# A nanobody against the ParE1/3/4 toxin

The most distinctive residue of this site is the methionine that begins the target's chain. It lies in a short loop beside a helical surface where leucines and isoleucines mingle with arginines and glutamates. The target is the toxin ParE1/3/4 from Rhodobacterales, and the binder is a nanobody. No measured affinities underlie this account; structures and outcomes alike are computed.

Target sequence: MRLRPRARADLLAIRDWGTERWGEDRAKEFLEGLIEAIERLEAHPEMGRPREAFGAGLRSIRHRGYVIFYEIDGGRPVIVAVIHERRNLAALQFGDALESE

Starting nanobody: QVQLVESGGGSVQAGGSLRLSCAASGNVDSLLLVGWFRQGPGKEREGVASIELISLKTYYTDSVKGRFTISQDNAKNTIYLQMNSLKPEDTAMYFCAGSEELGRDPFAPSEYDYWGRGTQVTVSS

Numbering runs sequentially along each chain, without an antibody scheme. In the starting model, the nanobody's CDR1 loop meets the target's Leu3 and Arg8. CDR2 lies against the target's helices, around Leu11, Leu12, Arg15, Lys28, Leu31 and Glu32, while CDR3 reaches target Met1 and Arg76. Every swap is in the nanobody, and each mutant is built on and compared with the baseline, the best design so far.

## 1. Positions 29, 53, 56 and 100

With Asp29→Tyr, Leu53→Gln, Leu56→Glu and Glu100→Tyr, the mutant is inferior by the score. In the baseline, the backbones of Asp29 and Leu53 hydrogen-bond to the target's Arg8 and Arg15 respectively, Leu56 rests against target Arg15 and Lys28, and Glu100 has no stable partner. Glutamate at 56 might seem to suit those basic neighbours, but the mutant cannot be placed reliably, so its contacts are unknown.

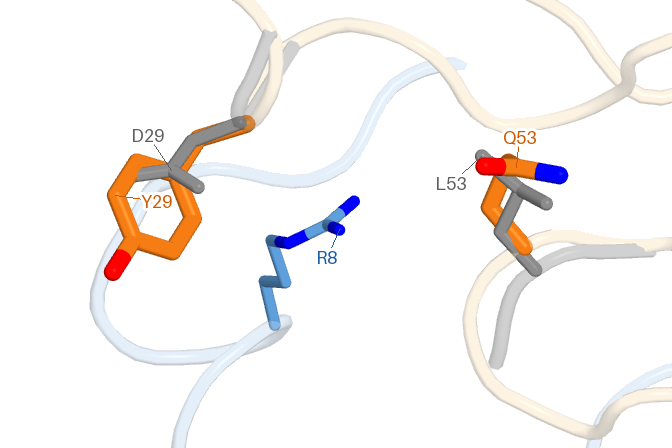
Asp29→Tyr and Leu53→Gln near target Arg8, overlaid on the baseline pose, with old side chains gray, new ones orange and target residues blue. These views use one predicted model apiece and draw its polar contacts as dashes; the text follows the consensus of the predictions, so the two can differ.

## 2. Positions 29, 54, 100 and 101

Asp29→Tyr, Ile54→Leu, Glu100→Tyr and Glu101→Leu together are predicted to diminish binding. Ile54 in CDR2 normally nestles against the target's Leu11 and Leu12, and leucine branches differently. Leucine at 101 cannot make the glutamate's salt bridge to target Arg76. Either could matter, but no trustworthy complex emerges.

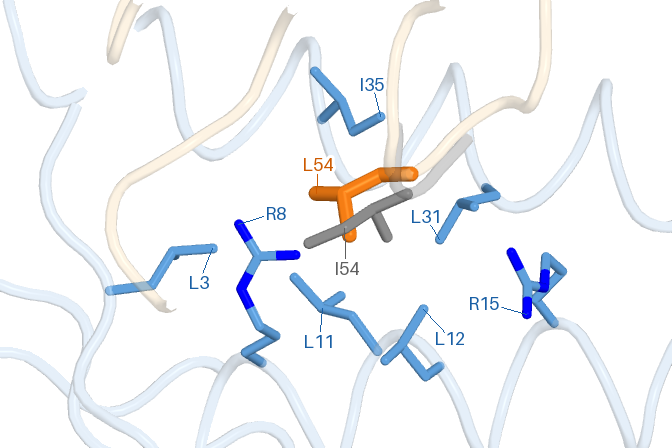
Ile54→Leu beside the target's Leu11, Leu12 and Arg15.

## 3. Positions 31, 54, 55 and 102

The set Leu31→Asn, Ile54→Leu, Ser55→Asp and Leu102→Val is strongly disfavored by the calculation. It touches all three loops: the nanobody's Leu31 bonds through its backbone to target Arg8, Ser55 sits against target Leu31 and Glu32, and Leu102 covers target Met1. Ile54 is reshaped again too. The pose becomes uncertain, and no single swap can be blamed.

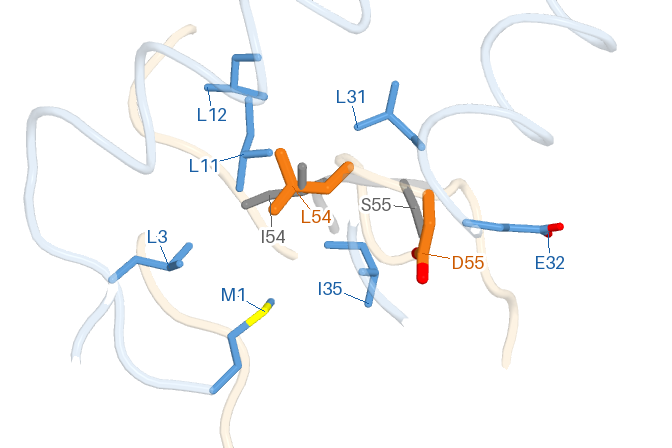
Ile54→Leu and Ser55→Asp among the target's Leu11, Leu12, Leu31 and Glu32.

## 4. Positions 29, 52, 57 and 107

After Asp29→Arg, Glu52→Asn, Lys57→Arg and Phe107→Leu, the modelled interaction gets weaker. Glu52 only grazes target Ile35, Phe107 makes no lasting contact, and arginine keeps the charge that Lys57 presents to target Glu32. Arginine at 29, however, brings positive charge near the target's Arg8. Repulsion is plausible, though there is no dependable pose to check.

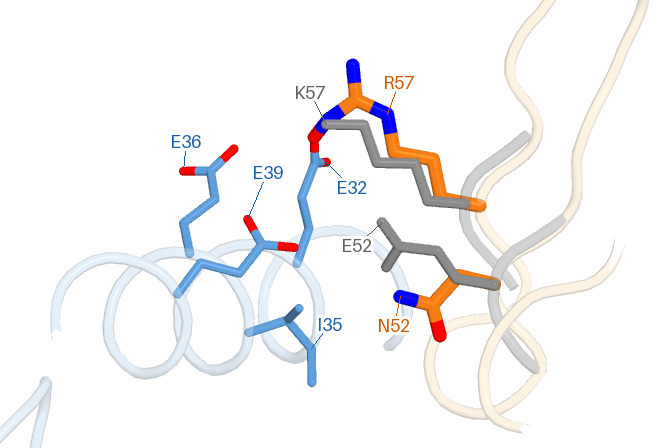
Lys57→Arg and Glu52→Asn facing the target's Glu32, Ile35, Glu36 and Glu39.

## 5. Positions 29, 55, 56 and 102

Asp29→Gln, Ser55→Glu, Leu56→Val and Leu102→Trp give a mutant that is far inferior by the score. A long acidic side chain replaces the serine beside target Glu32, valine has less reach toward target Arg15 and Lys28, and a bulky indole replaces the leucine on target Met1. Any of these might disturb the fit, and the binding mode is unresolved.

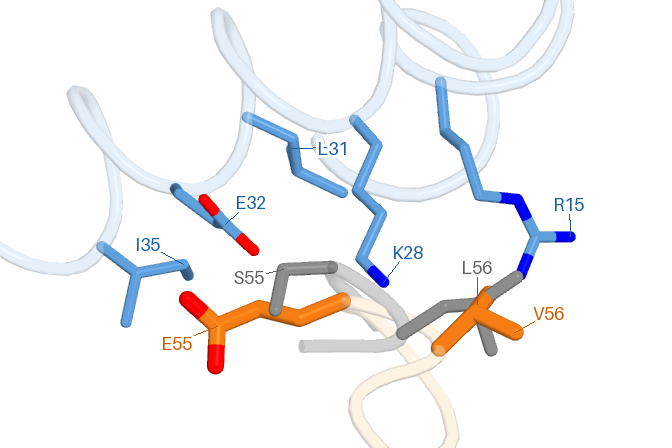
Ser55→Glu and Leu56→Val near the target's Arg15, Lys28, Leu31 and Glu32.

## 6. Positions 30, 53, 55 and 102

The calculation disfavors Ser30→Asp, Leu53→Tyr, Ser55→Gln and Leu102→Phe. Ser30 just brushes the target's Arg8, so aspartate could in principle pair with it. The other swaps enlarge residues that meet target Arg15, Leu31 and Met1. Crowding is possible, but the complex is too uncertain to show it.

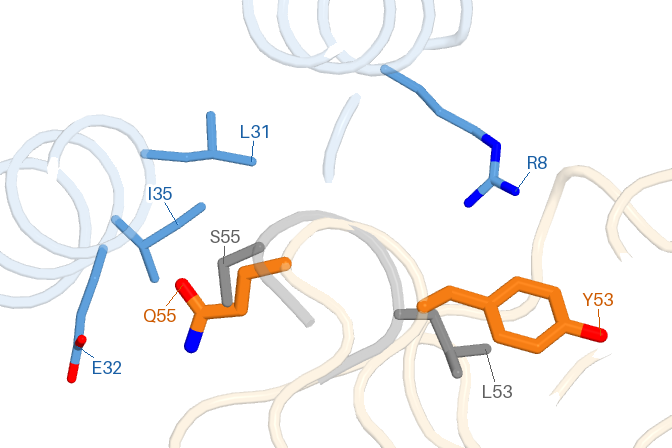
Ser55→Gln and Leu53→Tyr with the target's Arg8, Leu31, Glu32 and Ile35.

## 7. Positions 29, 30, 53 and 54

Combining Asp29→Glu, Ser30→Ala, Leu53→Glu and Ile54→Pro is predicted to diminish binding sharply, and no reliable pose remains. The first two are mild changes near target Arg8. The others alter both residues whose backbones hold target Arg15. Proline restricts the main chain and offers less hydrophobic bulk to target Leu11 and Leu12, making it a reasonable suspect.

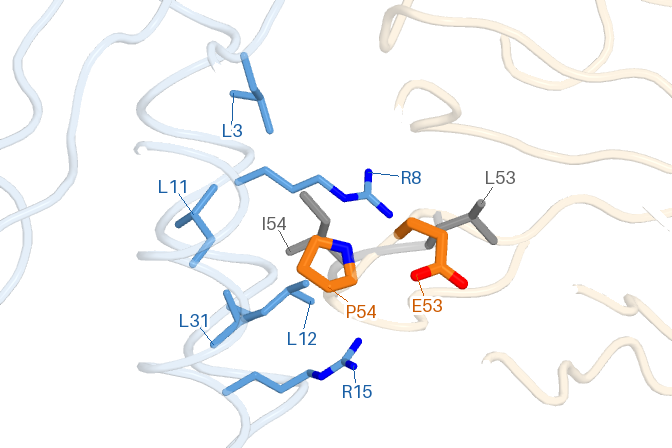
Ile54→Pro and Leu53→Glu, superposed on the baseline pose, by the target's Leu11, Leu12 and Arg15.

## 8. Positions 30, 54, 55 and 102

With Ser30→Asn, Ile54→Met, Ser55→Arg and Leu102→Ile, the modelled interaction gets much weaker. Flexible methionine replaces the compact isoleucine on the target's leucines, and isoleucine changes the shape presented to target Met1. Arginine at 55 would complement target Glu32 in charge, yet is much larger than serine. The mutant finds no convincing placement.

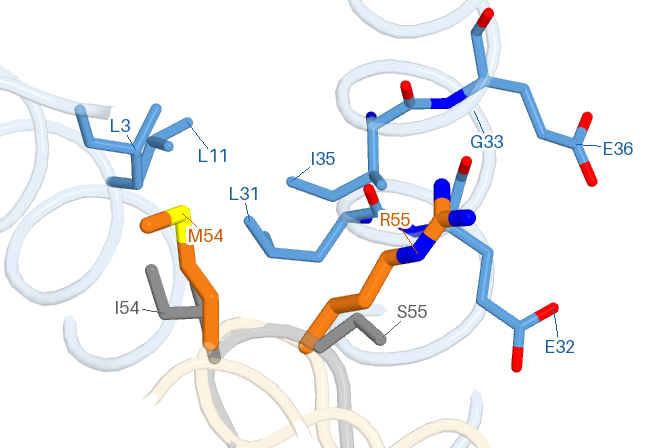
Ile54→Met and Ser55→Arg, set on the baseline pose, near the target's Leu11, Leu31 and Glu32.

## 9. Positions 32, 53, 101 and 102

Leu32→Tyr, Leu53→Tyr, Glu101→Val and Leu102→Trp leave the design inferior by the score. Aromatic rings replace leucines that meet the target's Leu3, Arg15 and Met1, and valine removes the charge paired with target Arg76. Added hydrophobic surface does not appear to compensate, although the uncertain pose hides the cause.

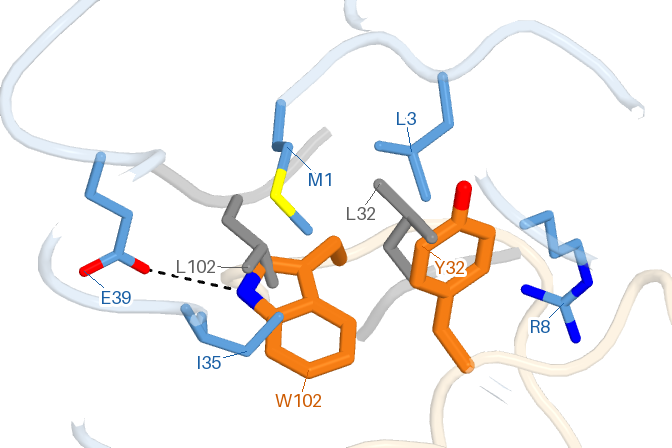
Leu102→Trp and Leu32→Tyr around the target's Met1, Leu3 and Arg8.

## 10. Positions 33, 55, 106 and 108

Leu33→Val, Ser55→Asp, Pro106→Lys and Ala108→Gly together are predicted to boost binding. Pro106 in CDR3 had no regular partner, whereas Lys106 forms a salt bridge with the target's Glu39. Asp55 keeps the serine's contacts with target Leu31 and Glu32 and adds Ile35. Positions 33 and 108 make no steady contact before or after.

The surroundings adjust as well. The nanobody's Leu32 now leans on target Arg8, and Glu101 lies against target Met1 and hydrogen-bonds to its backbone. Meanwhile Leu56 loses its packing on target Arg15, and Leu102 its packing on Met1.

The new salt bridge is an attractive explanation, but it is not isolated. Asp55 also appeared in mutant 3, so its companions evidently matter. All four swaps enter the baseline.

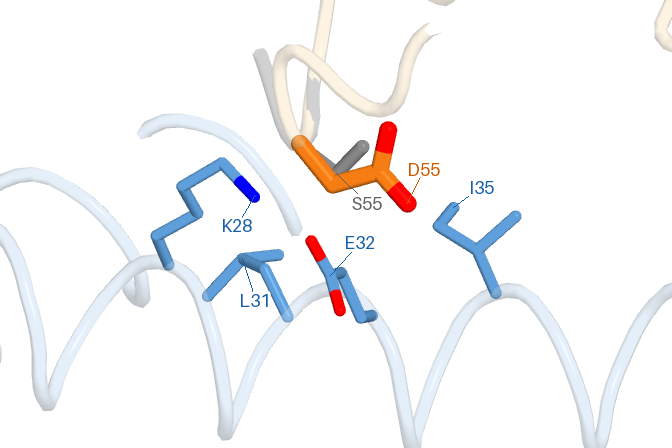
Ser55→Asp against the target's Lys28, Leu31, Glu32 and Ile35.

## 11. Positions 29, 52, 107 and 111

Asp29→Leu, Glu52→Gly, Phe107→Leu and Glu111→Tyr make a mutant that is far superior by the score. Leu29 keeps the hydrogen bond to target Arg8, which uses the backbone and needs no acidic side chain. Glu52 in CDR2 sat close to the target's Glu39, and glycine removes that like-charge encounter. Positions 107 and 111 still lack stable target contacts, and the nanobody's Arg104 stops resting on target Glu42.

Relief of repulsion near the Lys106 salt bridge may contribute. Still, mutant 4 also removed the charge at 52 and carried Leu107, in a different setting and without benefit. The contacts do not fully explain so large a gain. All four swaps are carried forward.

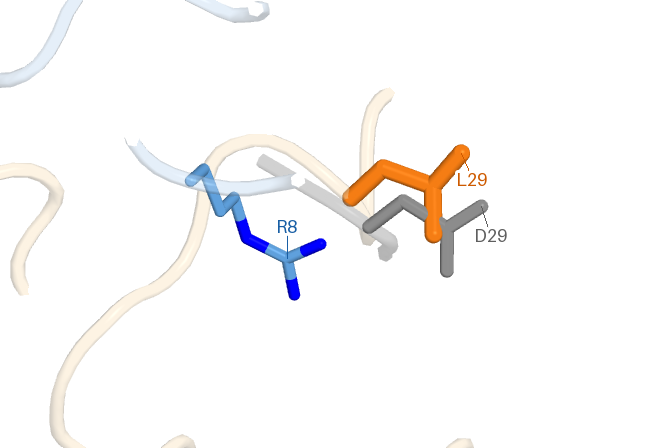
Asp29→Leu next to the target's Arg8.

## 12. Positions 31, 53, 103 and 104

The calculation strongly disfavors Leu31→His, Leu53→Phe, Gly103→Glu and Arg104→Lys, and yields no credible pose. The nanobody's Leu31 only skims target Arg8, while Leu53 supplies a backbone bond to target Arg15. Gly103 and Arg104 lightly touch target Glu39, so glutamate at 103 may bring acids together there or restrict a turn that needs glycine.

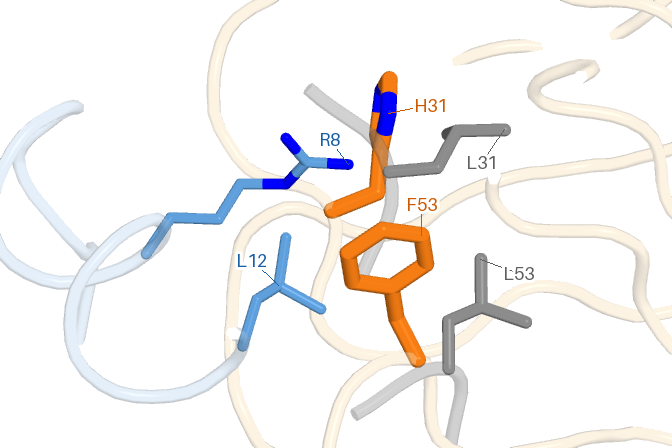
Leu53→Phe and Leu31→His near the target's Arg8 and Leu12.

## 13. Positions 32, 100, 101 and 102

For Leu32→Trp, Glu100→Gln, Glu101→Tyr and Leu102→Met, the modelled interaction gets much weaker. Here the new contacts can be read. Trp32 keeps target Leu3 and trades Arg8 for Leu11 and Ile35. Met102 retains the baseline's main-chain hydrogen bond to target Met1 and its contact with Leu3, exchanging Ile35 for Met1, Ile38 and Glu39. The nanobody's Leu31 gains a backbone bond to target Arg8.

The losses are mostly polar. In this baseline Glu100 forms a salt bridge with target Arg2, which Gln100 gives up. Tyr101 still lies against target Met1 and Arg2, but loses the Arg76 salt bridge and the hydrogen bond to Met1. Broader packing seems a poor substitute for those interactions.

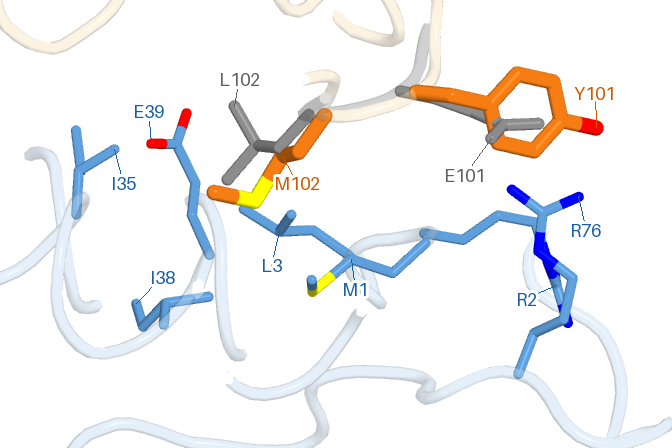
Leu102→Met and Glu101→Tyr by the target's Met1, Arg2, Leu3 and Arg76.

## 14. Positions 55, 56, 57 and 103

Asp55→His, Leu56→Glu, Lys57→Gln and Gly103→Tyr are predicted to diminish binding greatly. His55 touches the same target residues as the aspartate. Glu56, however, lands near the target's Glu24 instead of pairing with Arg15 or Lys28. Gln57 scarcely reaches target Glu32, and Tyr103 has no steady partner. The Leu53 bond to target Arg15 and the Lys106 bridge to target Glu39 both disappear, suggesting that the disturbance spreads beyond the swapped residues.

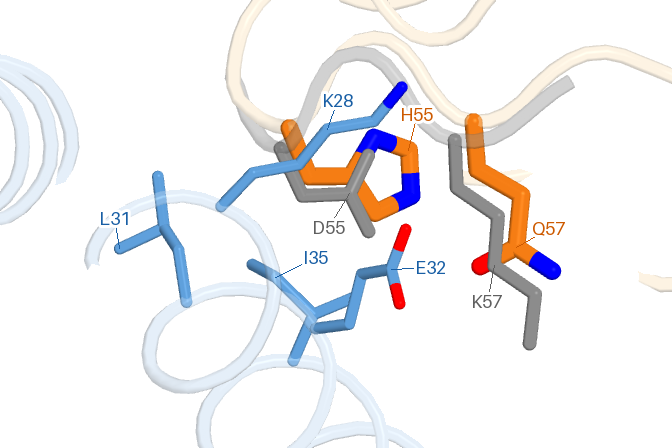
Asp55→His and Lys57→Gln beside the target's Lys28, Leu31, Glu32 and Ile35.

## 15. Positions 54, 55, 57 and 102

The mutant carrying Ile54→Val, Asp55→Leu, Lys57→Asn and Leu102→Phe is far inferior by the score. Valine offers less to target Leu11 and Leu12, and asparagine withdraws the positive charge beside target Glu32. Leu55 and Phe102 might suit the nonpolar surface around target Ile35, but no secure pose supports that idea.

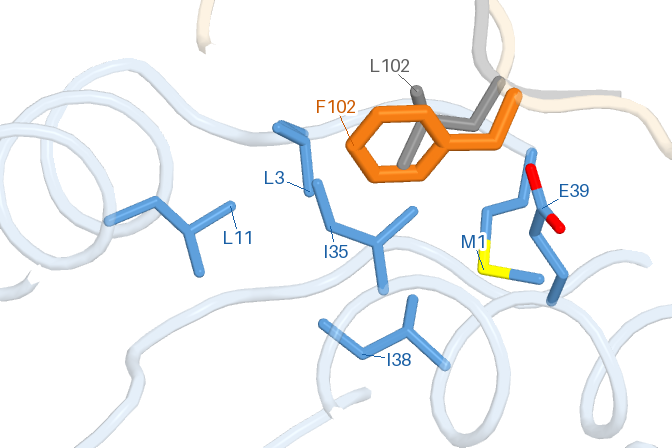
Leu102→Phe among the target's Met1, Leu3, Ile35 and Ile38.

## 16. Positions 32, 54, 56 and 102

Leu32→Gln, Ile54→Met, Leu56→Asp and Leu102→Trp are heavily disfavored by the calculation. Glutamine puts a polar group where leucine covered target Leu3, and aspartate adds acid at a position that can approach target Glu24. The hydrophobic contacts at 54 and 102 are reshaped at the same time. With the placement in doubt, these effects cannot be separated.

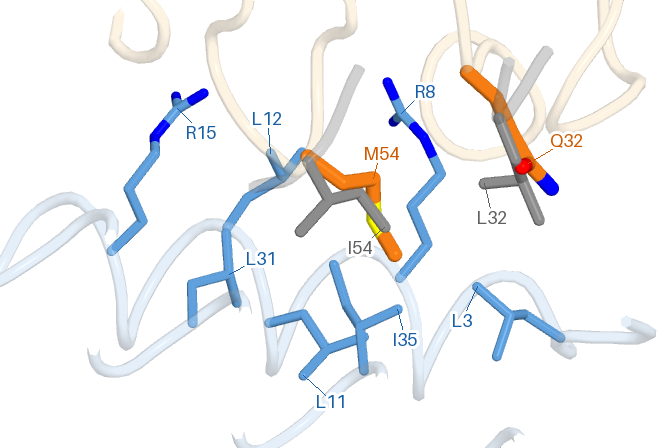
Ile54→Met and Leu32→Gln near the target's Leu3, Arg8, Leu11 and Leu12.

## 17. Positions 29, 55, 56 and 103

Following Leu29→Asn, Asp55→Phe, Leu56→Ala and Gly103→Asn, the modelled interaction weakens markedly. Leu29 meets target Arg8 through its backbone, and Leu56 and Gly103 make only glancing contacts. That leaves the large ring at 55, beside target Leu31, Glu32 and Ile35, as one candidate. Altered loop shape is another, and no reliable pose decides between them.

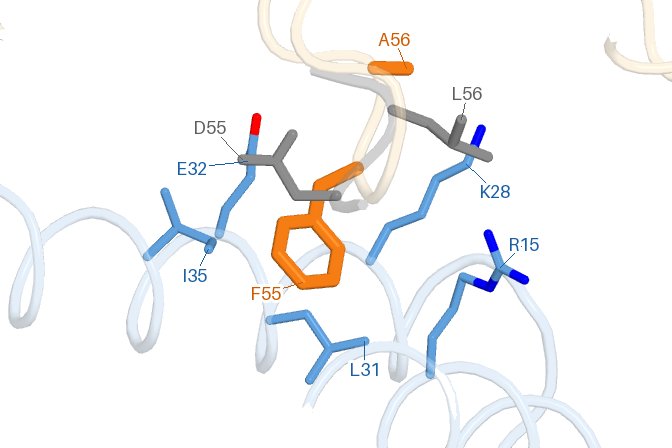
Asp55→Phe and Leu56→Ala facing the target's Arg15, Lys28, Leu31 and Ile35.

## 18. Positions 53, 56, 57 and 102

Leu53→Phe, Leu56→Ile, Lys57→Arg and Leu102→Ala are predicted to diminish binding substantially. The CDR2 swaps preserve hydrophobicity or charge while changing shape near target Arg15, Lys28 and Glu32. Alanine removes most of the side chain that lay on target Leu3 and Ile35 and could leave a gap, though the complex is not modelled dependably.

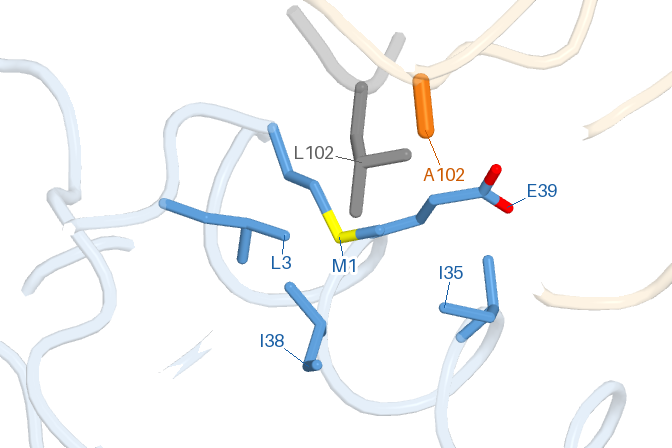
Leu102→Ala with the target's Met1, Leu3, Ile35 and Ile38.

## 19. Positions 55, 57, 104 and 106

With Asp55→Tyr, Lys57→Trp, Arg104→Trp and Lys106→His, the design is far inferior by the score and has no well-defined pose. Rings replace charged side chains all along the acidic face of the target's helix. Trp57 cannot complement target Glu32, and mostly neutral histidine is a poor partner for target Glu39. Both bulk and lost charge may contribute.

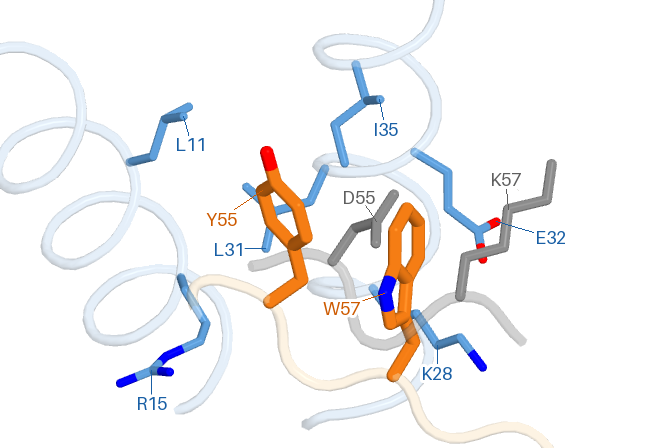
Asp55→Tyr and Lys57→Trp by the target's Lys28, Leu31, Glu32 and Ile35.

## The final design

The best design is mutant 11, which is far superior to the start by the score and has a confidently predicted interface. It carries Asp29→Leu, Leu33→Val, Glu52→Gly, Ser55→Asp, Pro106→Lys, Phe107→Leu, Ala108→Gly and Glu111→Tyr.

Final nanobody: QVQLVESGGGSVQAGGSLRLSCAASGNVLSLLVVGWFRQGPGKEREGVASIGLIDLKTYYTDSVKGRFTISQDNAKNTIYLQMNSLKPEDTAMYFCAGSEELGRDKLGPSYYDYWGRGTQVTVSS

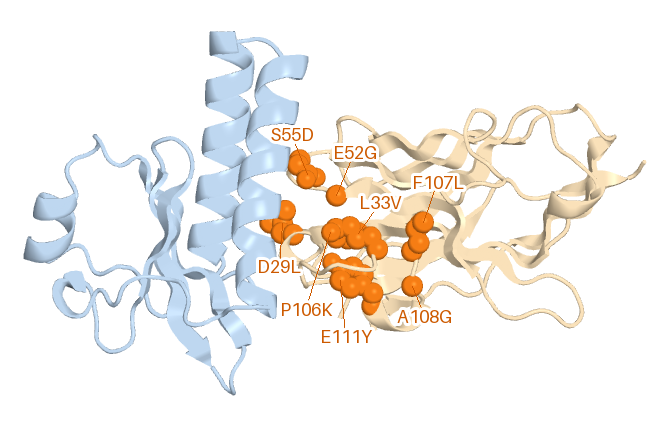
The whole final complex, with the target pale blue, the nanobody pale orange and side chains that differ from the start as orange spheres.

## What this target wants

The predictions favor medium-sized aliphatic side chains on the target's hydrophobic patches: nanobody Ile54 on Leu11 and Leu12, nanobody Leu32 on Leu3, and nanobody Leu102 on Leu3 and Ile35. At 55, a compact aspartate fits against target Leu31, Glu32 and Ile35. The nanobody's backbone holds target Arg8 from position 29, Arg15 from 53 and 54, and Met1 from 102, so loop shape probably matters too.

Around that core, the calculation favors matched charges. Nanobody Glu100 and Glu101 pair with target Arg2 and Arg76, Lys106 pairs with target Glu39, and Lys57 lies against target Glu32. Glycine at 52 keeps an acid away from target Glu39.

The predictions argue against neutralizing those charged residues, placing acids at 56 or 103, replacing Ile54, or putting aromatic rings at 32, 53, 55 or 102. Because the swaps always come in groups, these preferences describe combinations, and the share of any one residue remains an inference.